# Substitutions in a minibinder against the immunity protein Imm1

A phenylalanine ends the target sequence, taken from the Allokutzneria immunity protein Imm1, and offers a binder both an aromatic ring and backbone atoms for hydrogen bonding. The rest of the site combines strands with loops rich in charged residues.

Target sequence: MVVKINSFRGGQEDPHAMTSVDVSYRSQVNGKWLEHLERINATLFDRMLAGRLPEVGRHGAIIRHRHRPVDDRDPSERELIFGVRNGRAALYYTDETGAWYSRGPTPASPDELVYADLEFPAHCEISLINLAHALAEFFDTQTRPACVSWQEADF

The starting design was a helical minibinder of 86 residues: MKLIKKILKEIFMREIRYIERAEAMGGQGELSQREGERGKKVIEEFKNNPEVREDLKEIIREKLSNPKFRKRLGEEALKFLNKILK

This is the structural model for those sequences.
């Protein structure tokens, strides 16, 4: 039974209720990679924050508001990449003006600097709670989250 | 490093990440393959642009001289970058 929702009765929709993001991540089963791409709204994004961050971030997750066009470069390609390892997290953010890694208070060992198949700098690690806050802010603003500290990428 | 070269390097690192990810998927995943091909197209456009071509090649030579970076590249990504250098 499908329950009809009265959304067509002319009420103005909350702009954040219309917001969706792509969440692209990988999983590895028996040595094989599986691709996952989900286009999710605010409700599903909140569910991800509440219980799926270790799964989604295990091998790195990329979050974007816009698809990357195949033929043309979108000038506002803003991406946030996160990894989760051993209950800790790391973030990488890029936009048209630069690239940044998260900066947390705790030094990391060299073995803990590889998140999402990316090498992260020392002091990159943040808590899962701070990861969730940063992801929520990125979902809401499409800008580099202010709720965590950052260091400029030096490649 | 000049501001233009710094921005070029940041774009290069972003696109090479997509190229690496596509290769790691072993031909699986339509989206990953499209994103990797886009990454190659972007780098080829820089190679064909005389204003940035030499800066691009310098960036690639610098990155390939780093053993950690070179070791992370798959065989296909490495062949692609060597093609760009020629």
């Amino acid at each position: 039974m499908v329950v009809k929702i009265n959304s067509f009765r002319g009420g103005q929709e909350d702009p954040h209720a219309m917001t969706s993001v792509d969440v692209s991540y990988r999983s590895q089963v028996n040595g094989k990679w599986l691709e996952h791409l989900e286009r999710i709204n605010a409700t599903l994004f909140d569910r991800m924050l509440a219980g799926r961050l270790p799964e989604v971030g295990r091998h790195g997750a990329i979050i974007r508001h816009r698809h990357r066009p195949v033929d043309d470069r979108d000038p506002s390609e803003r991406e946030l990449i996160f990894g989760v390892r051993n209950g800790r997290a790391a973030l990488y953010y890029t936009d048209e003006t630069g690239a940044w890694y998260s900066r947390g208070p705790t030094p990391a060992s060299p073995d803990e600097l590889v998140y999402a198949d990316l090498e992260f700098p020392a002091h990159c690690e943040i808590s899962l709670i701070n990861l969730a806050h940063a992801l929520a802010e990125f979902f809401d603003t499409q800008t580099r989250p202010a709720c965590v500290s950052w260091q400029e990428a030096d490649f | 490093m000049k501001l233009i070269k710094k921005i070029l390097k940041e774009i290069f690192m972003r696109e090479i990440r997509y190229i690496e990810r596509a290769e790691a998927m072993g031909g699986q995943g339509e989206l990953s393959q499209r994103e990797g091909e886009r990454g190659k197209k972007v780098i080829e456009e820089f190679k064909n642009n005389p204003e940035v071509r030499e800066d691009l090649k310098e960036i690639i030579r610098e990155k390939l001289s780093n053993p950690k970076f070179r070791k992370r590249l798959g065989e296909e990504a490495l062949k692609f970058l060597n093609k760009i250098l020629k």

All structures and effects on binding were computed rather than measured, and may be mistaken. Each variant was made from, and compared with, the best design up to that point, called the working design.

## L31Y and K71R

Binder L31, in helix 2, lay against target E35 and L37, while K71, in helix 4, had no lasting contact. The variant's predicted interaction gained strength over the starting design. Y31 touched target S24 and L37 and hydrogen-bonded to target E35 through its own backbone, whereas R71 remained free. The larger ring probably covered the strands better, although its effect was not isolated. Both substitutions were carried forward.

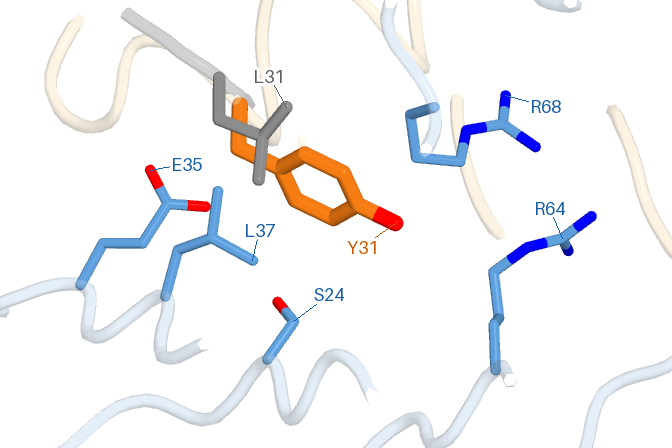
L31Y near target S24, E35 and L37, with the old side chain gray, the new one orange and target residues blue. Only one of the repeated predictions is pictured each time, with dashes for its possible hydrogen bonds; the discussion ignores those that don't recur across predictions.

## Y31T and R34W

These helix 2 substitutions replaced Y31, which touched target S24, E35 and L37, and R34, which had no steady partner. With this pair, the binder's predicted affinity fell sharply. The variant could not be placed reliably on the target, so its contacts offered no explanation. Loss of the tyrosine ring or the added bulk of tryptophan may have been responsible.

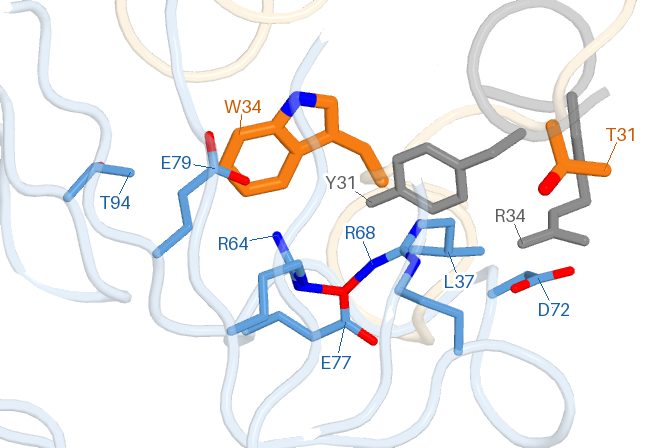
Y31T and R34W laid onto the earlier design's pose, near target L37, R64, R68 and D72.

## E10R and R17Y

In helix 1, E10 rested against target G98, A99 and F155, and R17 against target Y92 and L118. The substitutions produced tighter modelled binding, and both entered the working design.

R10 kept the old contacts and added hydrogen bonds to the backbone of target D95 and E96. Y17 settled among target I62, I81, D117 and L118 and hydrogen-bonded to the A116 backbone. Arginine plausibly suited its acidic surroundings, and tyrosine a largely hydrophobic patch with a polar edge, but their contributions could not be separated.

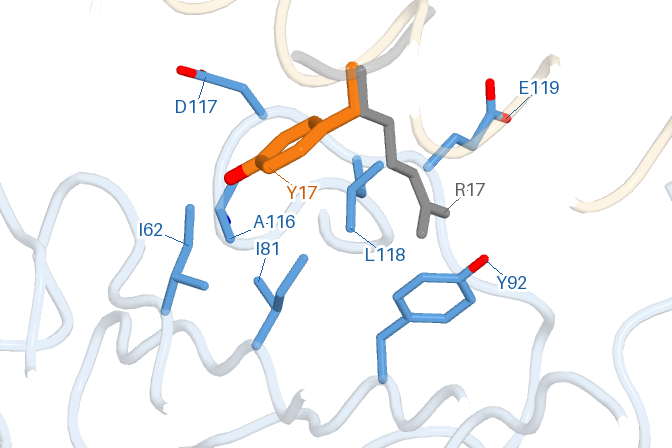
R17Y with target I62, I81, A116, D117 and L118.

## Y18V and R38D

Y18, in helix 1, touched target I62 and hydrogen-bonded to R64 and E79. Binder R38, in helix 2, lay against target R68 and bonded to the D72 backbone. Predicted binding for the variant was far down. Neither new residue held a contact. Besides removing interactions, the pair put a carboxylate near the acidic target loop around D72, which may have repelled it.

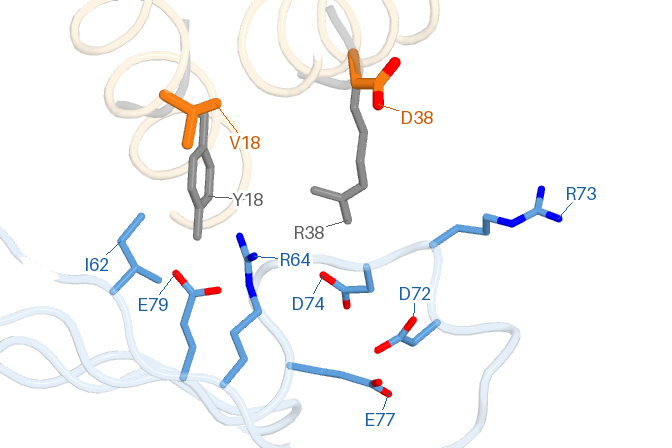
R38D and Y18V with target I62, R64, D72, R73 and E79.

## Y18D and K63W

Binder Y18 again started from its contacts with target I62, R64 and E79, while K63, in helix 3, touched target F155 and bonded to its backbone. The modelled interaction kept about the strength of the working design, which was retained. D18 had no steady partner, but W63 preserved both interactions with F155. Either Y18 was dispensable or tryptophan compensated for it, and the result cast more suspicion on R38D in the preceding variant.

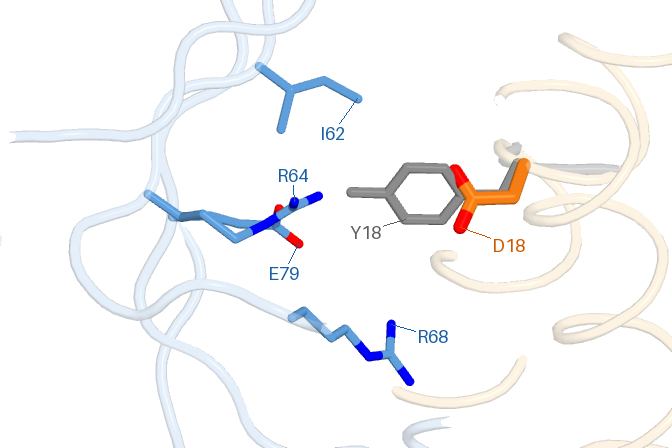
Y18D with target I62, R64, R68 and E79.

## Y17F and K68M

Binder Y17 occupied the hydrophobic patch and bonded to target A116, and K68, in helix 4, formed a salt bridge with target E119. With these substitutions, computed affinity fell. F17 still touched target I62, I81 and L118 but lost the A116 bond and the D117 contact, and M68 met E119 without pairing charges. Nonpolar contact apparently could not replace one or both polar interactions.

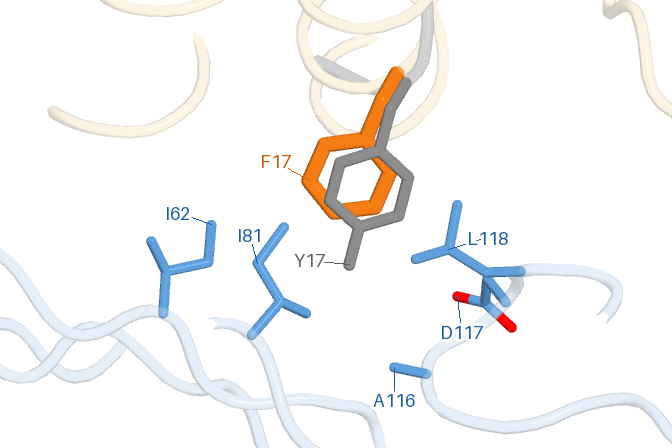
Y17F with target I62, I81, A116 and L118.

## E30N and R38K

In helix 2, the backbone of E30 bonded to target E35, and R38 contacted target R68 and D72. The pair produced essentially unaltered predicted binding and was not adopted. N30 kept the bond, as expected of an interaction that does not use the side chain. K38 shifted to target D71 and R73, suggesting that this loop offered comparable alternative contacts.

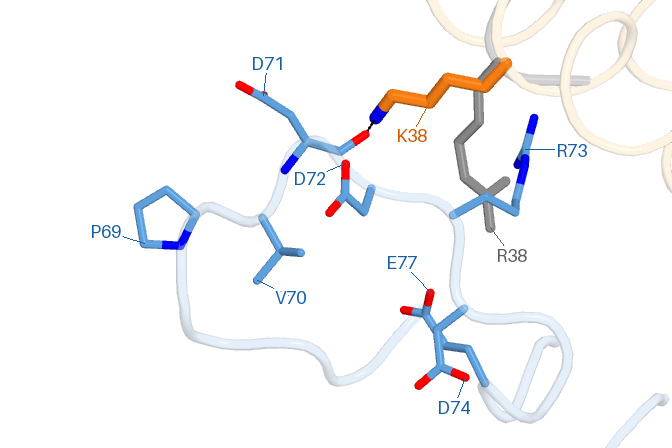
R38K with target D71, D72 and R73.

## R10Q and R38I

Binder R10 bonded to the backbone of target D95 and E96 and touched G98, A99 and F155, while binder R38 met target R68 and D72. Predicted binding was flat, and the working design stood. Q10 lost the hydrogen bonds but kept the other contacts, and I38 leaned on target R73. Neither arginine seemed essential, which pointed indirectly to R17Y as the main source of the gain it shared with E10R.

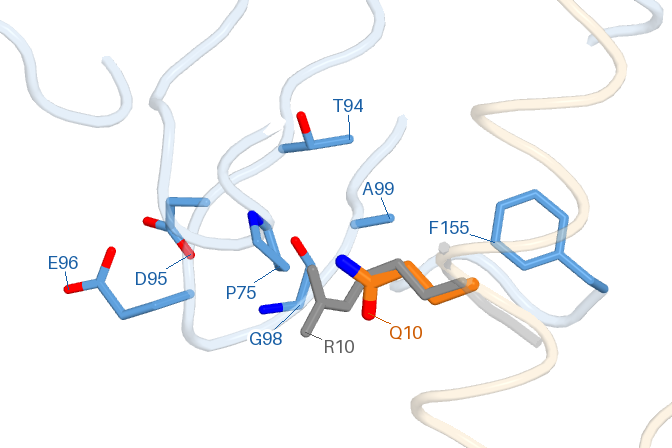
R10Q with target D95, E96, G98, A99 and F155.

## Y17V and R72W

Binder Y17 lay among target I62, I81 and A116 to L118. R72, in helix 4, touched target V114 and bonded to the D117 backbone. The variant's predicted interaction lost much strength against the working design, and no dependable bound arrangement emerged. Valine may have been too short to fill the patch, or tryptophan unsuited to the acidic loop, but there were no contacts to decide between them.

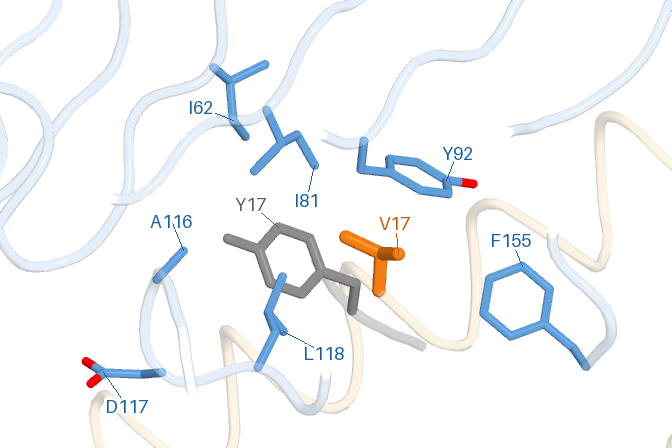
Y17V with target I62, I81, Y92 and L118.

## R14K and R21L

In helix 1, R14 bonded to the backbone of target P75 and E77. Binder R21 touched target R26 and I62 and bonded to the backbone of H59 and G60. With both replaced, expected affinity dropped steeply. K14 only grazed its target neighbours, and L21 retained just the R26 contact. Arginine can donate hydrogen bonds to several backbone carbonyls at once, and losing that ability at either position may have been costly.

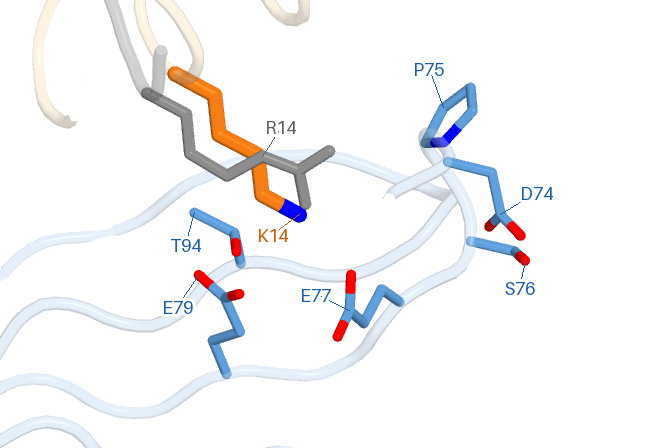
R14K with target D74, P75, E77, E79 and T94.

## M13I and R34L

M13, in helix 1, lay against target F155, and R34, in helix 2, by now touched target V70. The substitutions produced far weaker binding in the prediction. The binder's placement was too uncertain to assign contacts. Isoleucine, branched close to the backbone, possibly fitted the F155 ring less well than flexible methionine, though R34L could also have contributed.

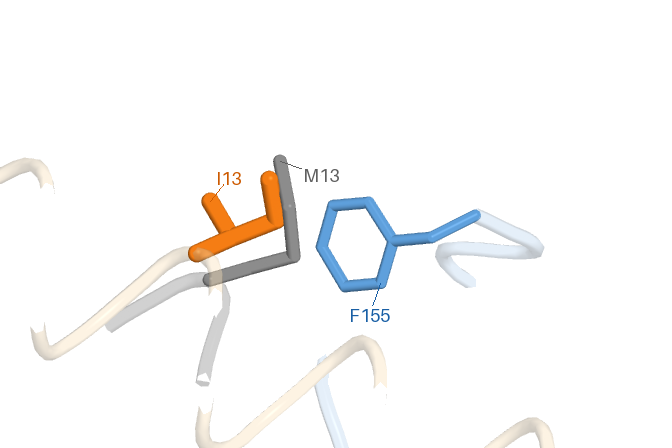
M13I with target F155.

## E20R and V42I

E20, in helix 1, had no steady partner, and V42, in helix 2, only brushed target R73. Predicted binding was up, and both substitutions joined the working design. R20 formed a salt bridge with target D117 and a hydrogen bond to its backbone, while I42 held no contact. Reversing the charge beside D117 was the likelier cause, and seemed to outweigh the loss of binder Y17's contact with target I62 and binder R72's bond to the D117 backbone.

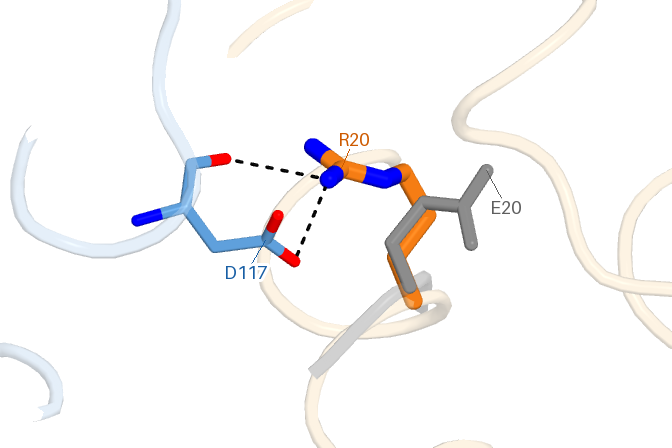
E20R with target D117.

## M13L and Q28W

Binder M13 touched target F155, and Q28, in the loop after helix 1, bonded to the backbone of target W33. The modelled interaction lost considerable strength against the working design. L13 still reached F155, but W28 gave up the hydrogen bond and merely skimmed target E35. Binder R10, Y18 and R21 also lost contacts, suggesting that one or both substitutions disturbed the seating of helix 1.

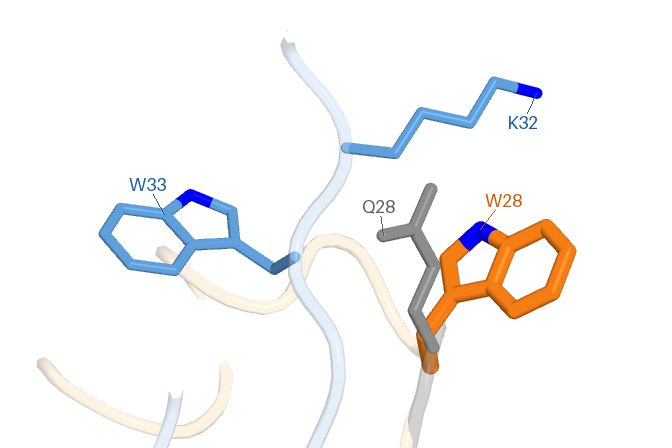
Q28W with target K32 and W33.

## M25N and R72V

M25, in helix 1, lay across target R26, W33 and E35. Binder R72 touched target V114 and formed salt bridges with D117 and E119. With this pair, predicted affinity fell a long way. N25 made only a hydrogen bond to target E35, V72 had no lasting contact, and binder R20 lost its salt bridge. The shorter side chains probably sacrificed both buried surface and charge pairing.

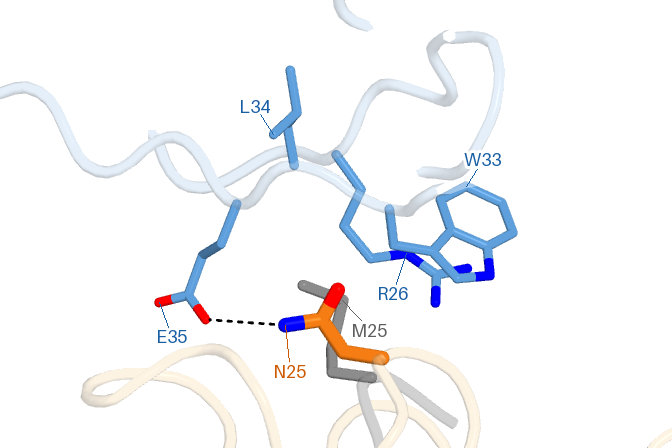
M25N with target R26, W33, L34 and E35.

## R14K and R21T

Binder R14 now held target E77 by a salt bridge and a bond to its backbone, while R21 touched target R26 and I62 and bonded to the G60 backbone. The substitutions produced weaker computed binding. K14 hydrogen-bonded to target P75, E77 and T94 but lacked the salt bridge, and T21 scarcely reached R26. Because lysine stayed engaged this time, position 21 seemed the likelier source of the loss, although R14K was never tested alone.

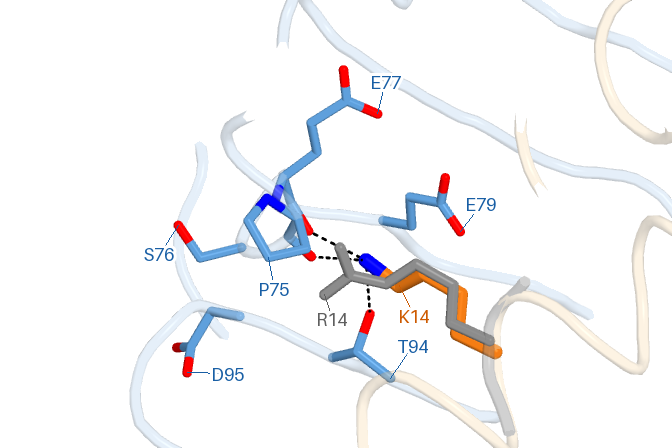
R14K with target P75, E77, E79 and T94.

## Y18H and R21D

Binder Y18 contacted target I62 and E79, and binder R21 contacted target G60, I62 and the similarly charged R26. Predicted binding was down by a wide margin. H18 kept a hydrogen bond to E79 and D21 formed a salt bridge with R26, but neither touched I62, and the G60 bond disappeared. Together with the leucine and threonine variants, this suggested that reach and backbone bonding at position 21 mattered more than complementing the charge of R26.

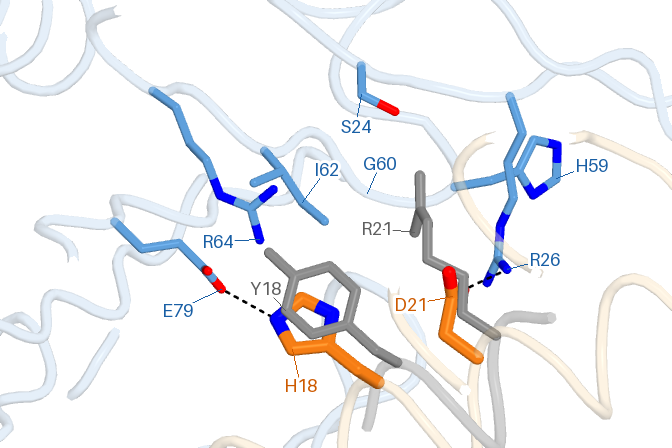
Y18H and R21D with target R26, G60, I62 and E79.

## R38L and K41R

In helix 2, R38 now rested on target V70, and K41 had no steady contact. The predicted interaction roughly kept the strength of the working design, and the variant was not adopted. L38 lay along target D71, D72 and R73, while R41 stayed free. Like lysine and isoleucine, leucine appeared to find an adequate place on this loop.

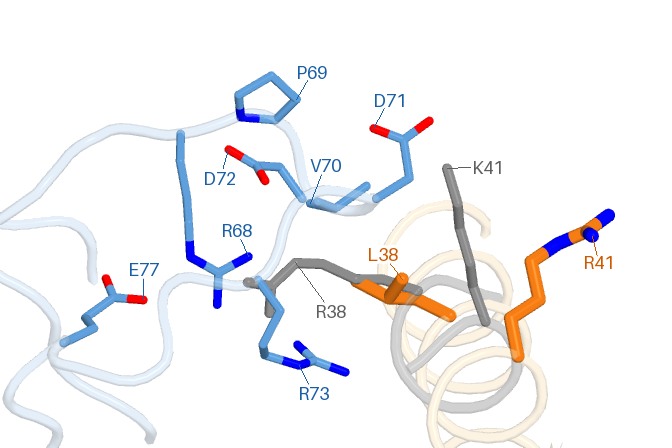
R38L and K41R with target V70, D71, D72 and R73.

## The final design and the target's preferences

The best design was the E20R and V42I variant, which also carried L31Y, K71R, E10R and R17Y. It was predicted to bind far better than the starting design, with a confidently modelled interface.

Final sequence: MKLIKKILKRIFMREIYYIRRAEAMGGQGEYSQREGERGKKIIEEFKNNPEVREDLKEIIREKLSNPKFRRRLGEEALKFLNKILK

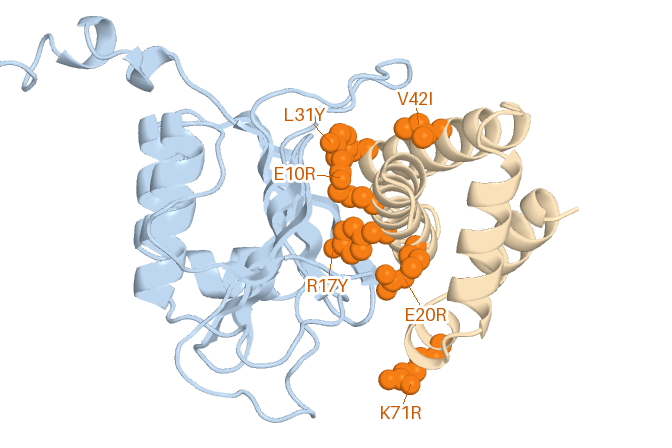
The final complex, with the target pale blue, the binder pale orange and side chains that differ from the start as orange spheres.

The predictions favored an interface carried by binder helix 1, although paired substitutions left each position's role an inference. Tyrosine at 17 supplied a ring for target I81 and L118 and a hydrogen bond to A116. Arginines at 14, 20 and 21 reached the target backbone at E77, D117 and G60, the first two also pairing charges. Methionines at 13 and 25 offered flexible nonpolar surfaces to target F155 and W33. Beyond this helix, the favored design had glutamine at 28 for the target W33 backbone, tyrosine at 31 against target L37, and arginine at 72 beside target D117 and E119.

Binder positions 10, 30 and 38 tolerated some change, as did 18 when paired with K63W. The predictions argued against acid at 38, small side chains at 17 or 31, bulk at 28, and replacing either methionine or the arginines at 14, 21 and 72. Overall, they favored long side chains that combined surface contact with hydrogen bonds to the target backbone, and positive charge facing the acidic loop around target D117.